Interviewer: What is the target, and where does the binder sit on it?

Designer: It is a DUF433 domain-containing protein from Cyanophyceae. The site is mostly helical, with some loop and strand residues, and mixes nonpolar patches with charged side chains. All structures and binding effects here are computed, not measured.

Interviewer: The target sequence is: MKLEDYFTFLSADDIRIRGTRVGIETILYEYIYNHQSPEAIANIYTNLSLEQIYATILYFLHNQQSVTQYMIDWLNYCQESEKQQIENPPNYVIRLRQIKAEREMITR

The starting design, a minibinder of 81 residues in four helices, is: SEEELDKILEILLDYIEEQKEKVKKEKGLEGENLRISTAQAVKVALKEEAEETGNPAIKAFYDEHFDNPHGGPAPVLSILQ

Predicted complex (target, then binder):
């Protein structure tokens, strides 16, 4: 079994854990930037095995330059997507903010 | 329907608050790291809710707004400001 067998490479910017819709960025954000142990990550994402999590971390350690760039690109995309949502919020986001505000008025 | 949407949004908001407190407490995170970690945890939790309940409305909502690695957490990020 090769390390790459743990993943589905949909594109250079979209690498997912095989058999799931979870992108490697979900695990690696916690490991790289939040300094979380593989076990702590498994406690958050209980549908992922520790083997899948360690395989993802090993993939990062073996391919640090490309995976670091993947993470930078992902963070930039998240920032741009958030900006677009602020400028042109979908209707459900507008409604969600209304519900949140109503809850805060009740529980104040 | 609007009534179905409101129910889904209540669930989403409950997950946002629950995951924010869990991540903050368990990981000691603040600021941007808390926002991003919370947003990813909420995305995964909503998918698990759709799968566990088999609720087609939750599944359709997830598939429409959250099923991509690049844009999925953005709605949660905007709310966590």
């Amino acid at each position: 079994m090769k390390l790459e067998d743990y993943f589905t490479f949909l594109s250079a910017d979209d690498i997912r854990i095989r058999g799931t819709r979870v992108g490697i960025e979900t695990i690696l954000y916690e490991y790289i930037y939040n300094h979380q142990s593989p076990e702590a990550i498994a406690n958050i994402y209980t549908n992922l095995s520790l083997e899948q999590i360690y395989a993802t971390i090993l993939y990062f350690l073996h391919n640090q330059q490309s995976v670091t760039q993947y993470m930078i690109d992902w963070l930039n995309y998240c920032q741009e997507s958030e900006k677009q949502q602020i400028e042109n919020p979908p209707n459900y986001v507008i409604r969600l903010r209304q519900i949140k505000a109503e809850r805060e008025m009740i529980t104040r | 329907s609007e009534e179905e949407l409101d129910k889904i949004l209540e669930i989403l908001l409950d997950y946002i608050e629950e995951q924010k407190e869990k991540v903050k407490k368990e990981k000691g995170l603040e600021g941007e790291n808390l926002r991003i970690s919370t947003a990813q945890a909420v995305k995964v939790a909503l998918k698990e809710e759709a799968e566990e309940t088999g609720n087609p409305a939750i599944k359709a909502f997830y598939d429409e707004h959250f099923d991509n690695p690049h844009g999925g957490p953005a709605p949660v990020l905007s709310i966590l400001q």

Each variant is compared with the parent, the best design so far. What happens with I36N+H65F?

Designer: The binder's Ile36, in helix 2, rests against target Tyr29 and Trp74, and its His65, in helix 3, against target Tyr92. This variant is predicted to bind far more weakly. It cannot be placed reliably on the target, so its contacts are unknown. A polar asparagine may suit the aromatic patch poorly, but the two changes cannot be judged separately.

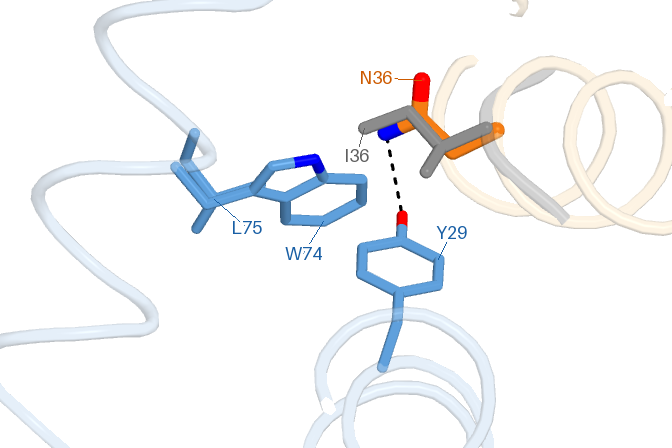
I36N near target Tyr29, Trp74 and Leu75, with the old side chain gray, the new one orange and target residues blue. Dashes in these pictures mark polar contacts in a single prediction; a bond that most other predictions lack is treated as absent in the text.

Interviewer: What about P69V?

Designer: Pro69, in a binder loop, only grazes target Asp14 and Arg16. Predicted binding is about the same. Valine meets target Asp14 and Glu25 and makes a backbone hydrogen bond to Trp74, so added contacts need not mean a better design.

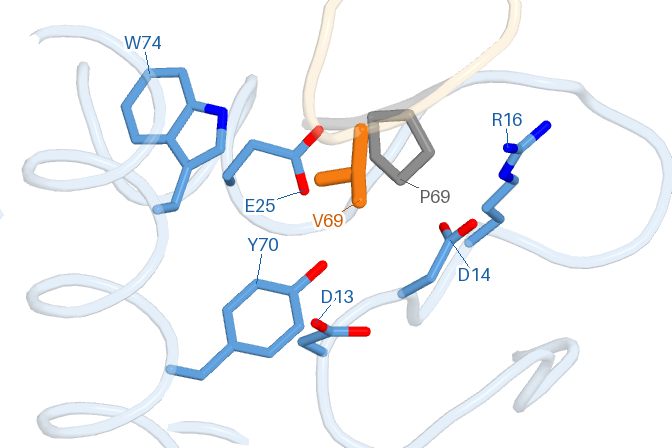
P69V beside target Asp14, Arg16, Glu25 and Trp74.

Interviewer: How does I36L+F66I fare?

Designer: Ile36 lies on target Tyr29 and Trp74, while Phe66, in binder helix 3, brushes target Tyr92. The pair is expected to hurt. Both new residues keep those partners, but binder Gln40 and His70 lose their hydrogen bonds to target Thr26 and Asp13. Altered side-chain shapes may shift the binder, though either change could be responsible.

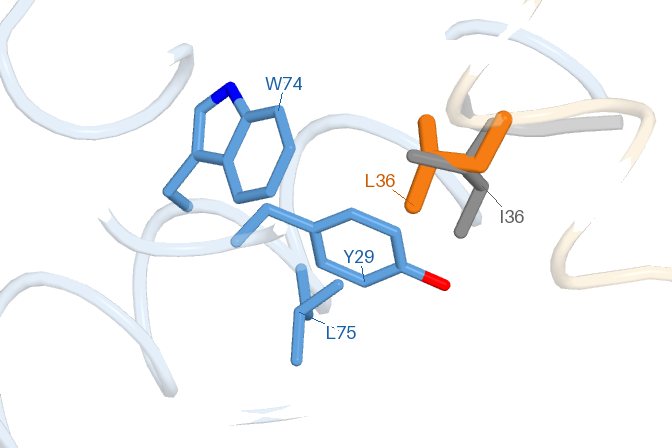
I36L with target Tyr29, Trp74 and Leu75.

Interviewer: And H70Y?

Designer: The binder's loop residue His70 touches target Asp13 and Tyr77 and hydrogen-bonds to the Asp13 backbone. The calculation has no real preference. Tyrosine keeps both neighbors, bonds to Asp13 and also reaches target Trp74. One polar ring can apparently stand in for another.

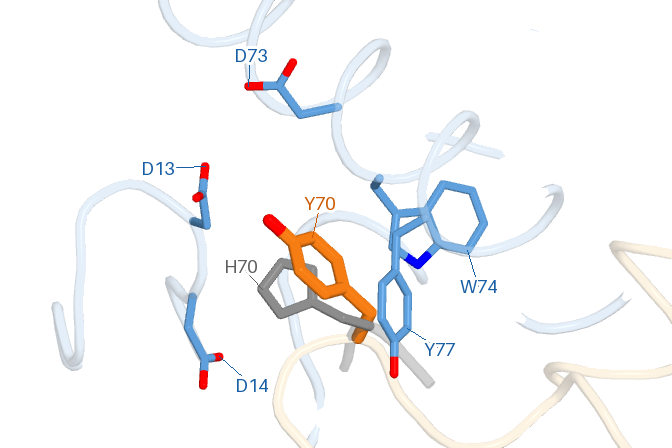
H70Y among target Asp13, Trp74 and Tyr77.

Interviewer: What does L5V do?

Designer: Leu5, in binder helix 1, hardly reaches target Tyr92. Shortening it is expected to make little difference. Valine has no lasting contact with the target, and there was probably little to lose.

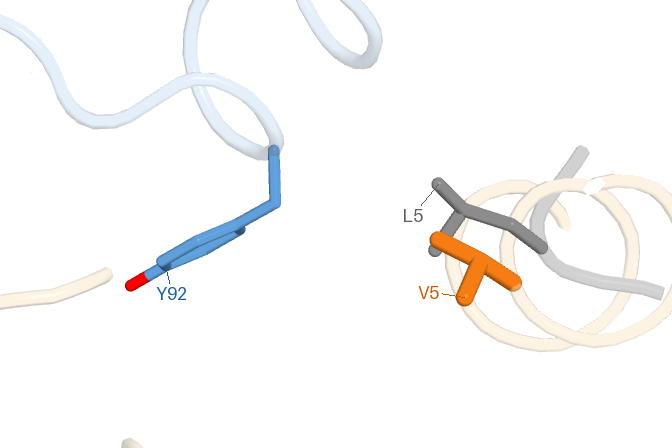
L5V shown with target Tyr92.

Interviewer: What about H65Y?

Designer: The binder's His65 leans on target Tyr92. This variant is predicted to bind about as tightly as the parent. Tyrosine preserves that contact, which may be enough, although the bond from binder His70 to the target's Asp13 backbone disappears.

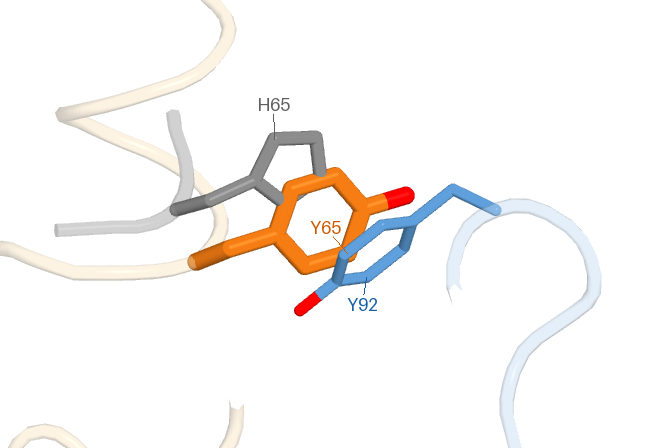
H65Y next to target Tyr92.

Interviewer: How does I36M compare?

Designer: It replaces the isoleucine on target Tyr29 and Trp74, and is expected neither to help nor to hurt. Methionine covers both rings and extends to target Cys78, while binder Leu12 and Pro75 lose their packing. A flexible nonpolar chain seems acceptable here, with gains and losses perhaps cancelling.

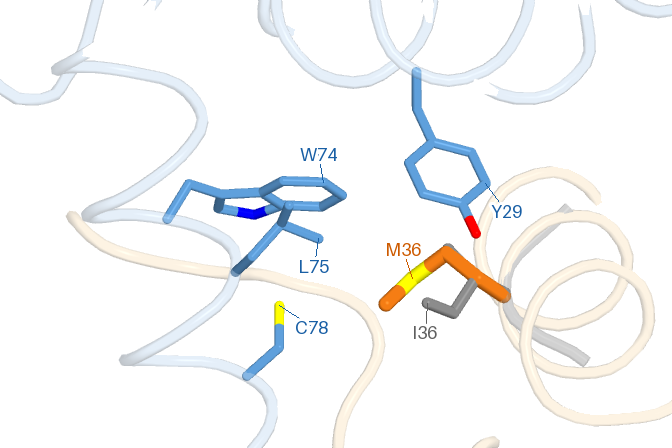
I36M near target Tyr29, Trp74 and Cys78.

Interviewer: And D14Q+I36F?

Designer: Besides replacing that same isoleucine, this alters the binder's Asp14, in helix 1, which forms a salt bridge with target Arg103. Predicted binding stays roughly level. Glutamine gives up the bridge, while phenylalanine contacts target Tyr29, Trp74 and Cys78. The patch appears to have room for a larger hydrophobic group, though the changes could mask each other.

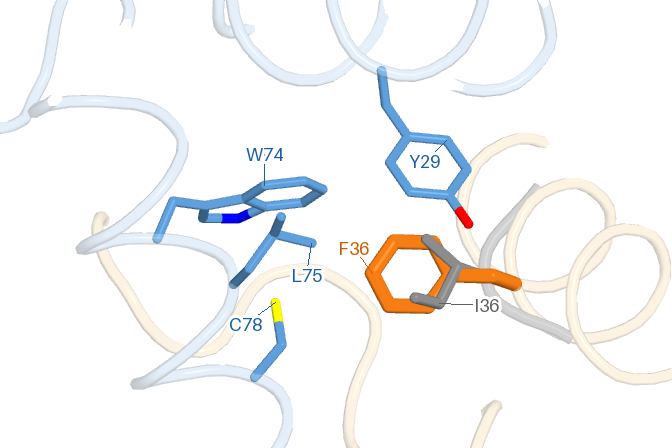
I36F beside target Tyr29, Trp74 and Cys78.

Interviewer: What comes of R35V+H65R?

Designer: Arg35, in binder helix 2, pairs with target Glu82, and binder His65 sits against target Tyr92. The calculation disfavors this variant. Valine makes no stable contact, whereas the new arginine still lies on Tyr92. Losing the salt bridge is a plausible cost, but so is putting a charge at position 65.

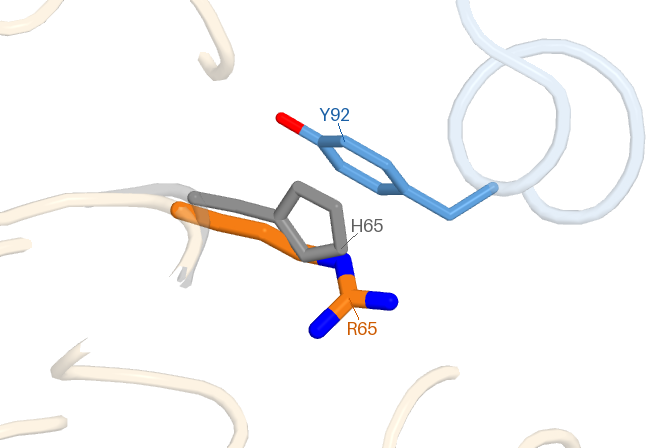
H65R with target Tyr92.

Interviewer: What about D67Y?

Designer: Asp67, in a binder loop, forms salt bridges with target Arg16 and Arg21. Little change in binding is predicted. Tyrosine hydrogen-bonds to Arg16 and lies against Arg21, which may make up for the missing charge. None of the changes so far is carried forward.

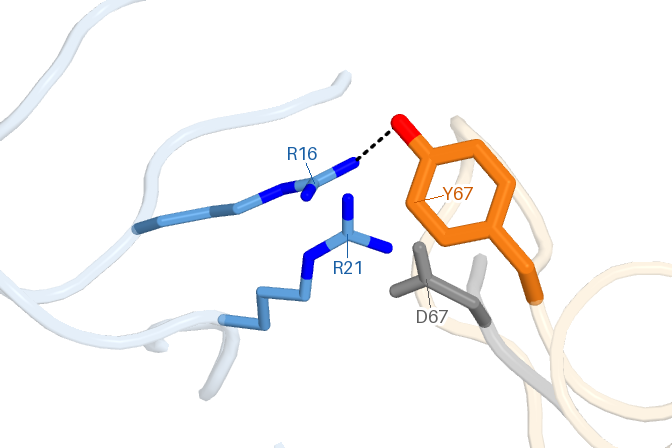
D67Y near target Arg16 and Arg21.

Interviewer: How does K27L fare?

Designer: Lys27, in binder helix 1, lies against target Gln36 and Ile44. The variant is predicted to bind far more tightly, and becomes the parent. Leucine keeps both contacts, adds target Ala40 and makes a backbone hydrogen bond to Gln36. Binder Lys22 and Glu26 also settle onto Ile44, and binder Ser37 gains a bond to target Asn34. This largely nonpolar patch probably prefers leucine because covering it no longer means drawing a charged group away from water.

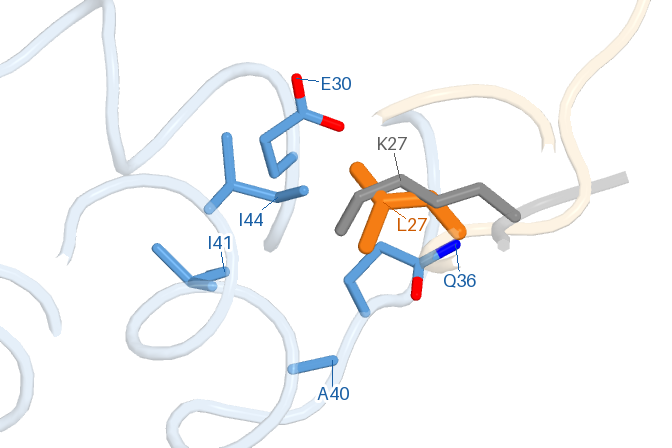
K27L among target Gln36, Ala40 and Ile44.

Interviewer: On that parent, what does V23Y do?

Designer: Val23, in binder helix 1, also touches target Ile44. The calculation rates the variant about equal, so valine stays. Tyrosine reaches target Glu30 as well as Ile44, but binder Lys22 and Glu26 come away from Ile44. The larger ring may simply trade its neighbors' contacts for its own.

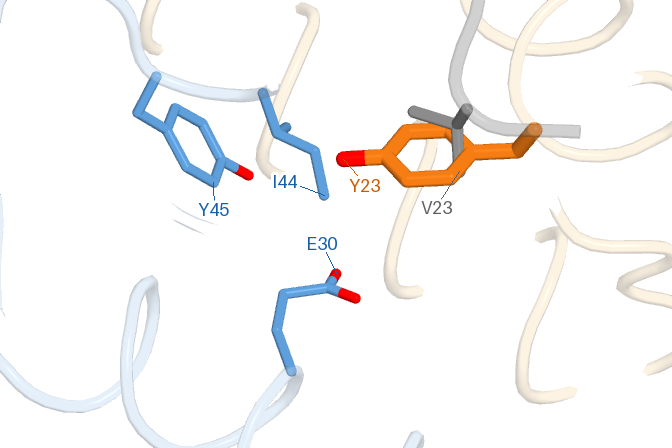
V23Y beside target Glu30, Ile44 and Tyr45.

Interviewer: And S37K?

Designer: Ser37, in binder helix 2, hydrogen-bonds to target Glu30 and Asn34. The change is expected to hurt a great deal and is dropped. Lysine forms a salt bridge with Glu30, bonds to target Tyr45 and presses on Ile44, while binder Lys22 and Val23 lose their hold on that isoleucine. The long side chain likely crowds out helix 1, at a cost the new bridge cannot repay.

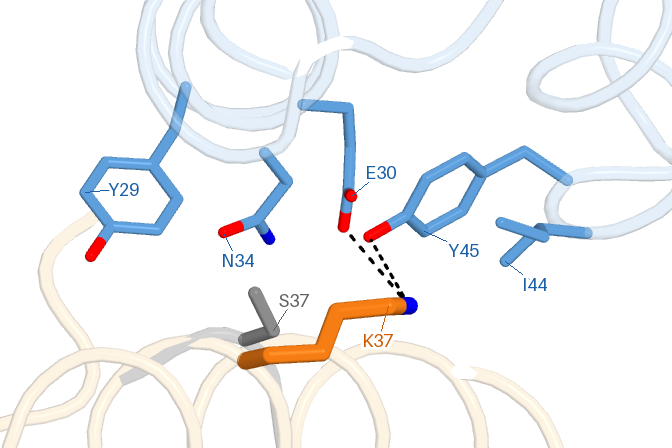
S37K with target Glu30, Asn34, Ile44 and Tyr45.

Interviewer: What about D14G+A41S?

Designer: Binder Asp14 pairs with target Arg103, and Ala41, in binder helix 2, touches target Tyr45 and makes a backbone hydrogen bond to it. Predicted binding is essentially unchanged, and the parent stays. Serine reproduces alanine's contacts. Glycine loses the salt bridge, but binder Glu17 takes up Arg103, which may compensate.

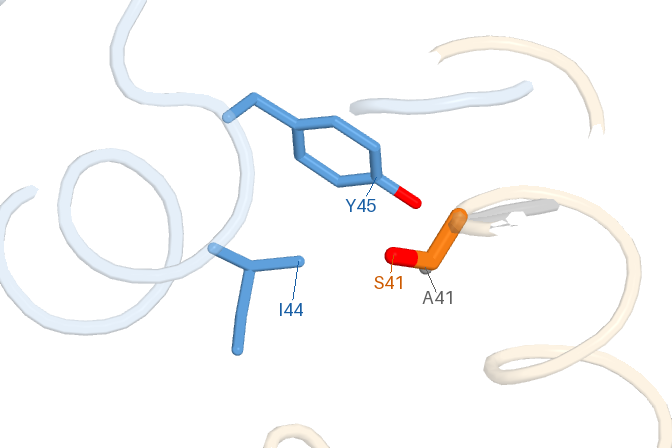
A41S near target Ile44 and Tyr45.

Interviewer: How does D63W+L77V compare?

Designer: Asp63, in binder helix 3, has a salt bridge to target Arg21, and Leu77, in binder helix 4, rests on target Glu82. This variant is predicted to bind more weakly and is not kept. Tryptophan lies against Arg21 without pairing with its charge, and the shorter valine has no consistent target contact. Either loss, or both, could account for the result.

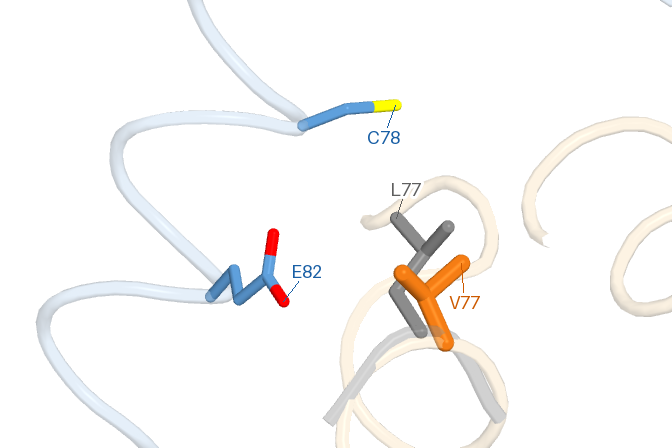
L77V shown with target Cys78 and Glu82.

Interviewer: What happens with K47D?

Designer: Lys47, in binder helix 2, lies against target Arg21, putting positive charges close together. The change is favored by the calculation and joins K27L in the parent. Aspartate forms a salt bridge with Arg21, and binder Tyr62 now touches that arginine too. Turning repulsion into attraction is the likely reason.

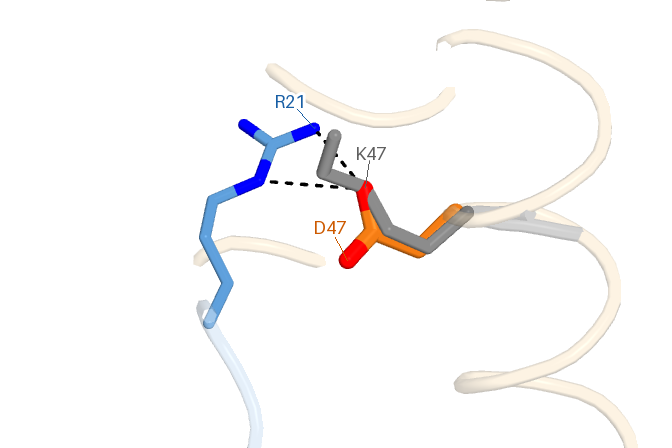
K47D next to target Arg21.

Interviewer: And P73N+P75G?

Designer: Both prolines are in binder helix 4, Pro73 against target Trp74 and Cys78, and Pro75 against target Tyr92. Together the changes are expected to help, and both are kept. Asparagine only skims the old partners, while glycine makes a backbone hydrogen bond to target Gln85. Binder Pro69 and His70 gain backbone hydrogen bonds to target Trp74 and Ser81, respectively. Removing the rigid prolines may let this stretch fit the target better, though neither change can be credited alone.

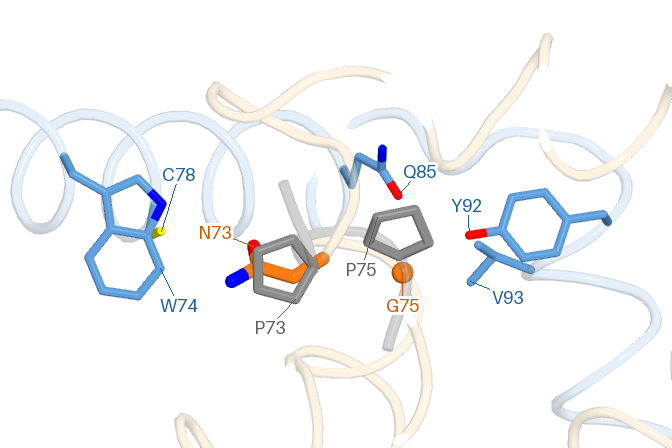
P73N+P75G near target Trp74, Cys78, Gln85 and Tyr92.

Interviewer: Which design is best overall?

Designer: The one carrying K27L+K47D+P73N+P75G. It is predicted to bind far more tightly than the starting design, and its interface is modelled with confidence. Its sequence is: SEEELDKILEILLDYIEEQKEKVKKELGLEGENLRISTAQAVKVALDEEAEETGNPAIKAFYDEHFDNPHGGNAGVLSILQ

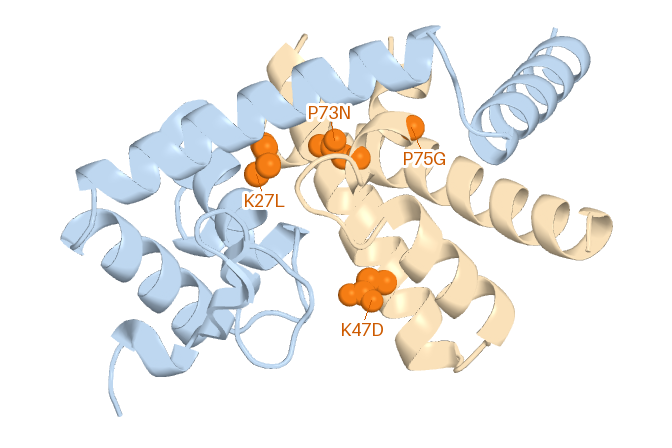
The whole final complex, with the target pale blue, the binder pale orange and the side chains changed by K27L+K47D+P73N+P75G as orange spheres.

Interviewer: So what does this target want from a binder?

Designer: The predictions favor nonpolar side chains on its nonpolar patches, most clearly binder Leu27 on target Ala40 and Ile44. Binder position 36, on target Tyr29 and Trp74, accepts isoleucine or methionine, and apparently phenylalanine. Binder Leu9, Leu12 and Leu13 cover the target helix around Leu96, though no variant tests them, and either histidine or tyrosine serves at position 65 against target Tyr92.

Around target Arg21, the calculation favors negative charge, with aspartate at binder position 47 joining Asp63 and Asp67, although tyrosine is tolerated at 67. It also prefers the small, hydrogen-bonding serine at 37, and asparagine with glycine over the prolines at 73 and 75.

The predictions argue against lysine at binder positions 27, 37 and 47, probably because of polarity, bulk and like charge, respectively. With less certainty, since these changes come in pairs, they also warn against asparagine or leucine at 36, against removing the salt bridges of binder Arg35 and Asp63, and against shortening Leu77.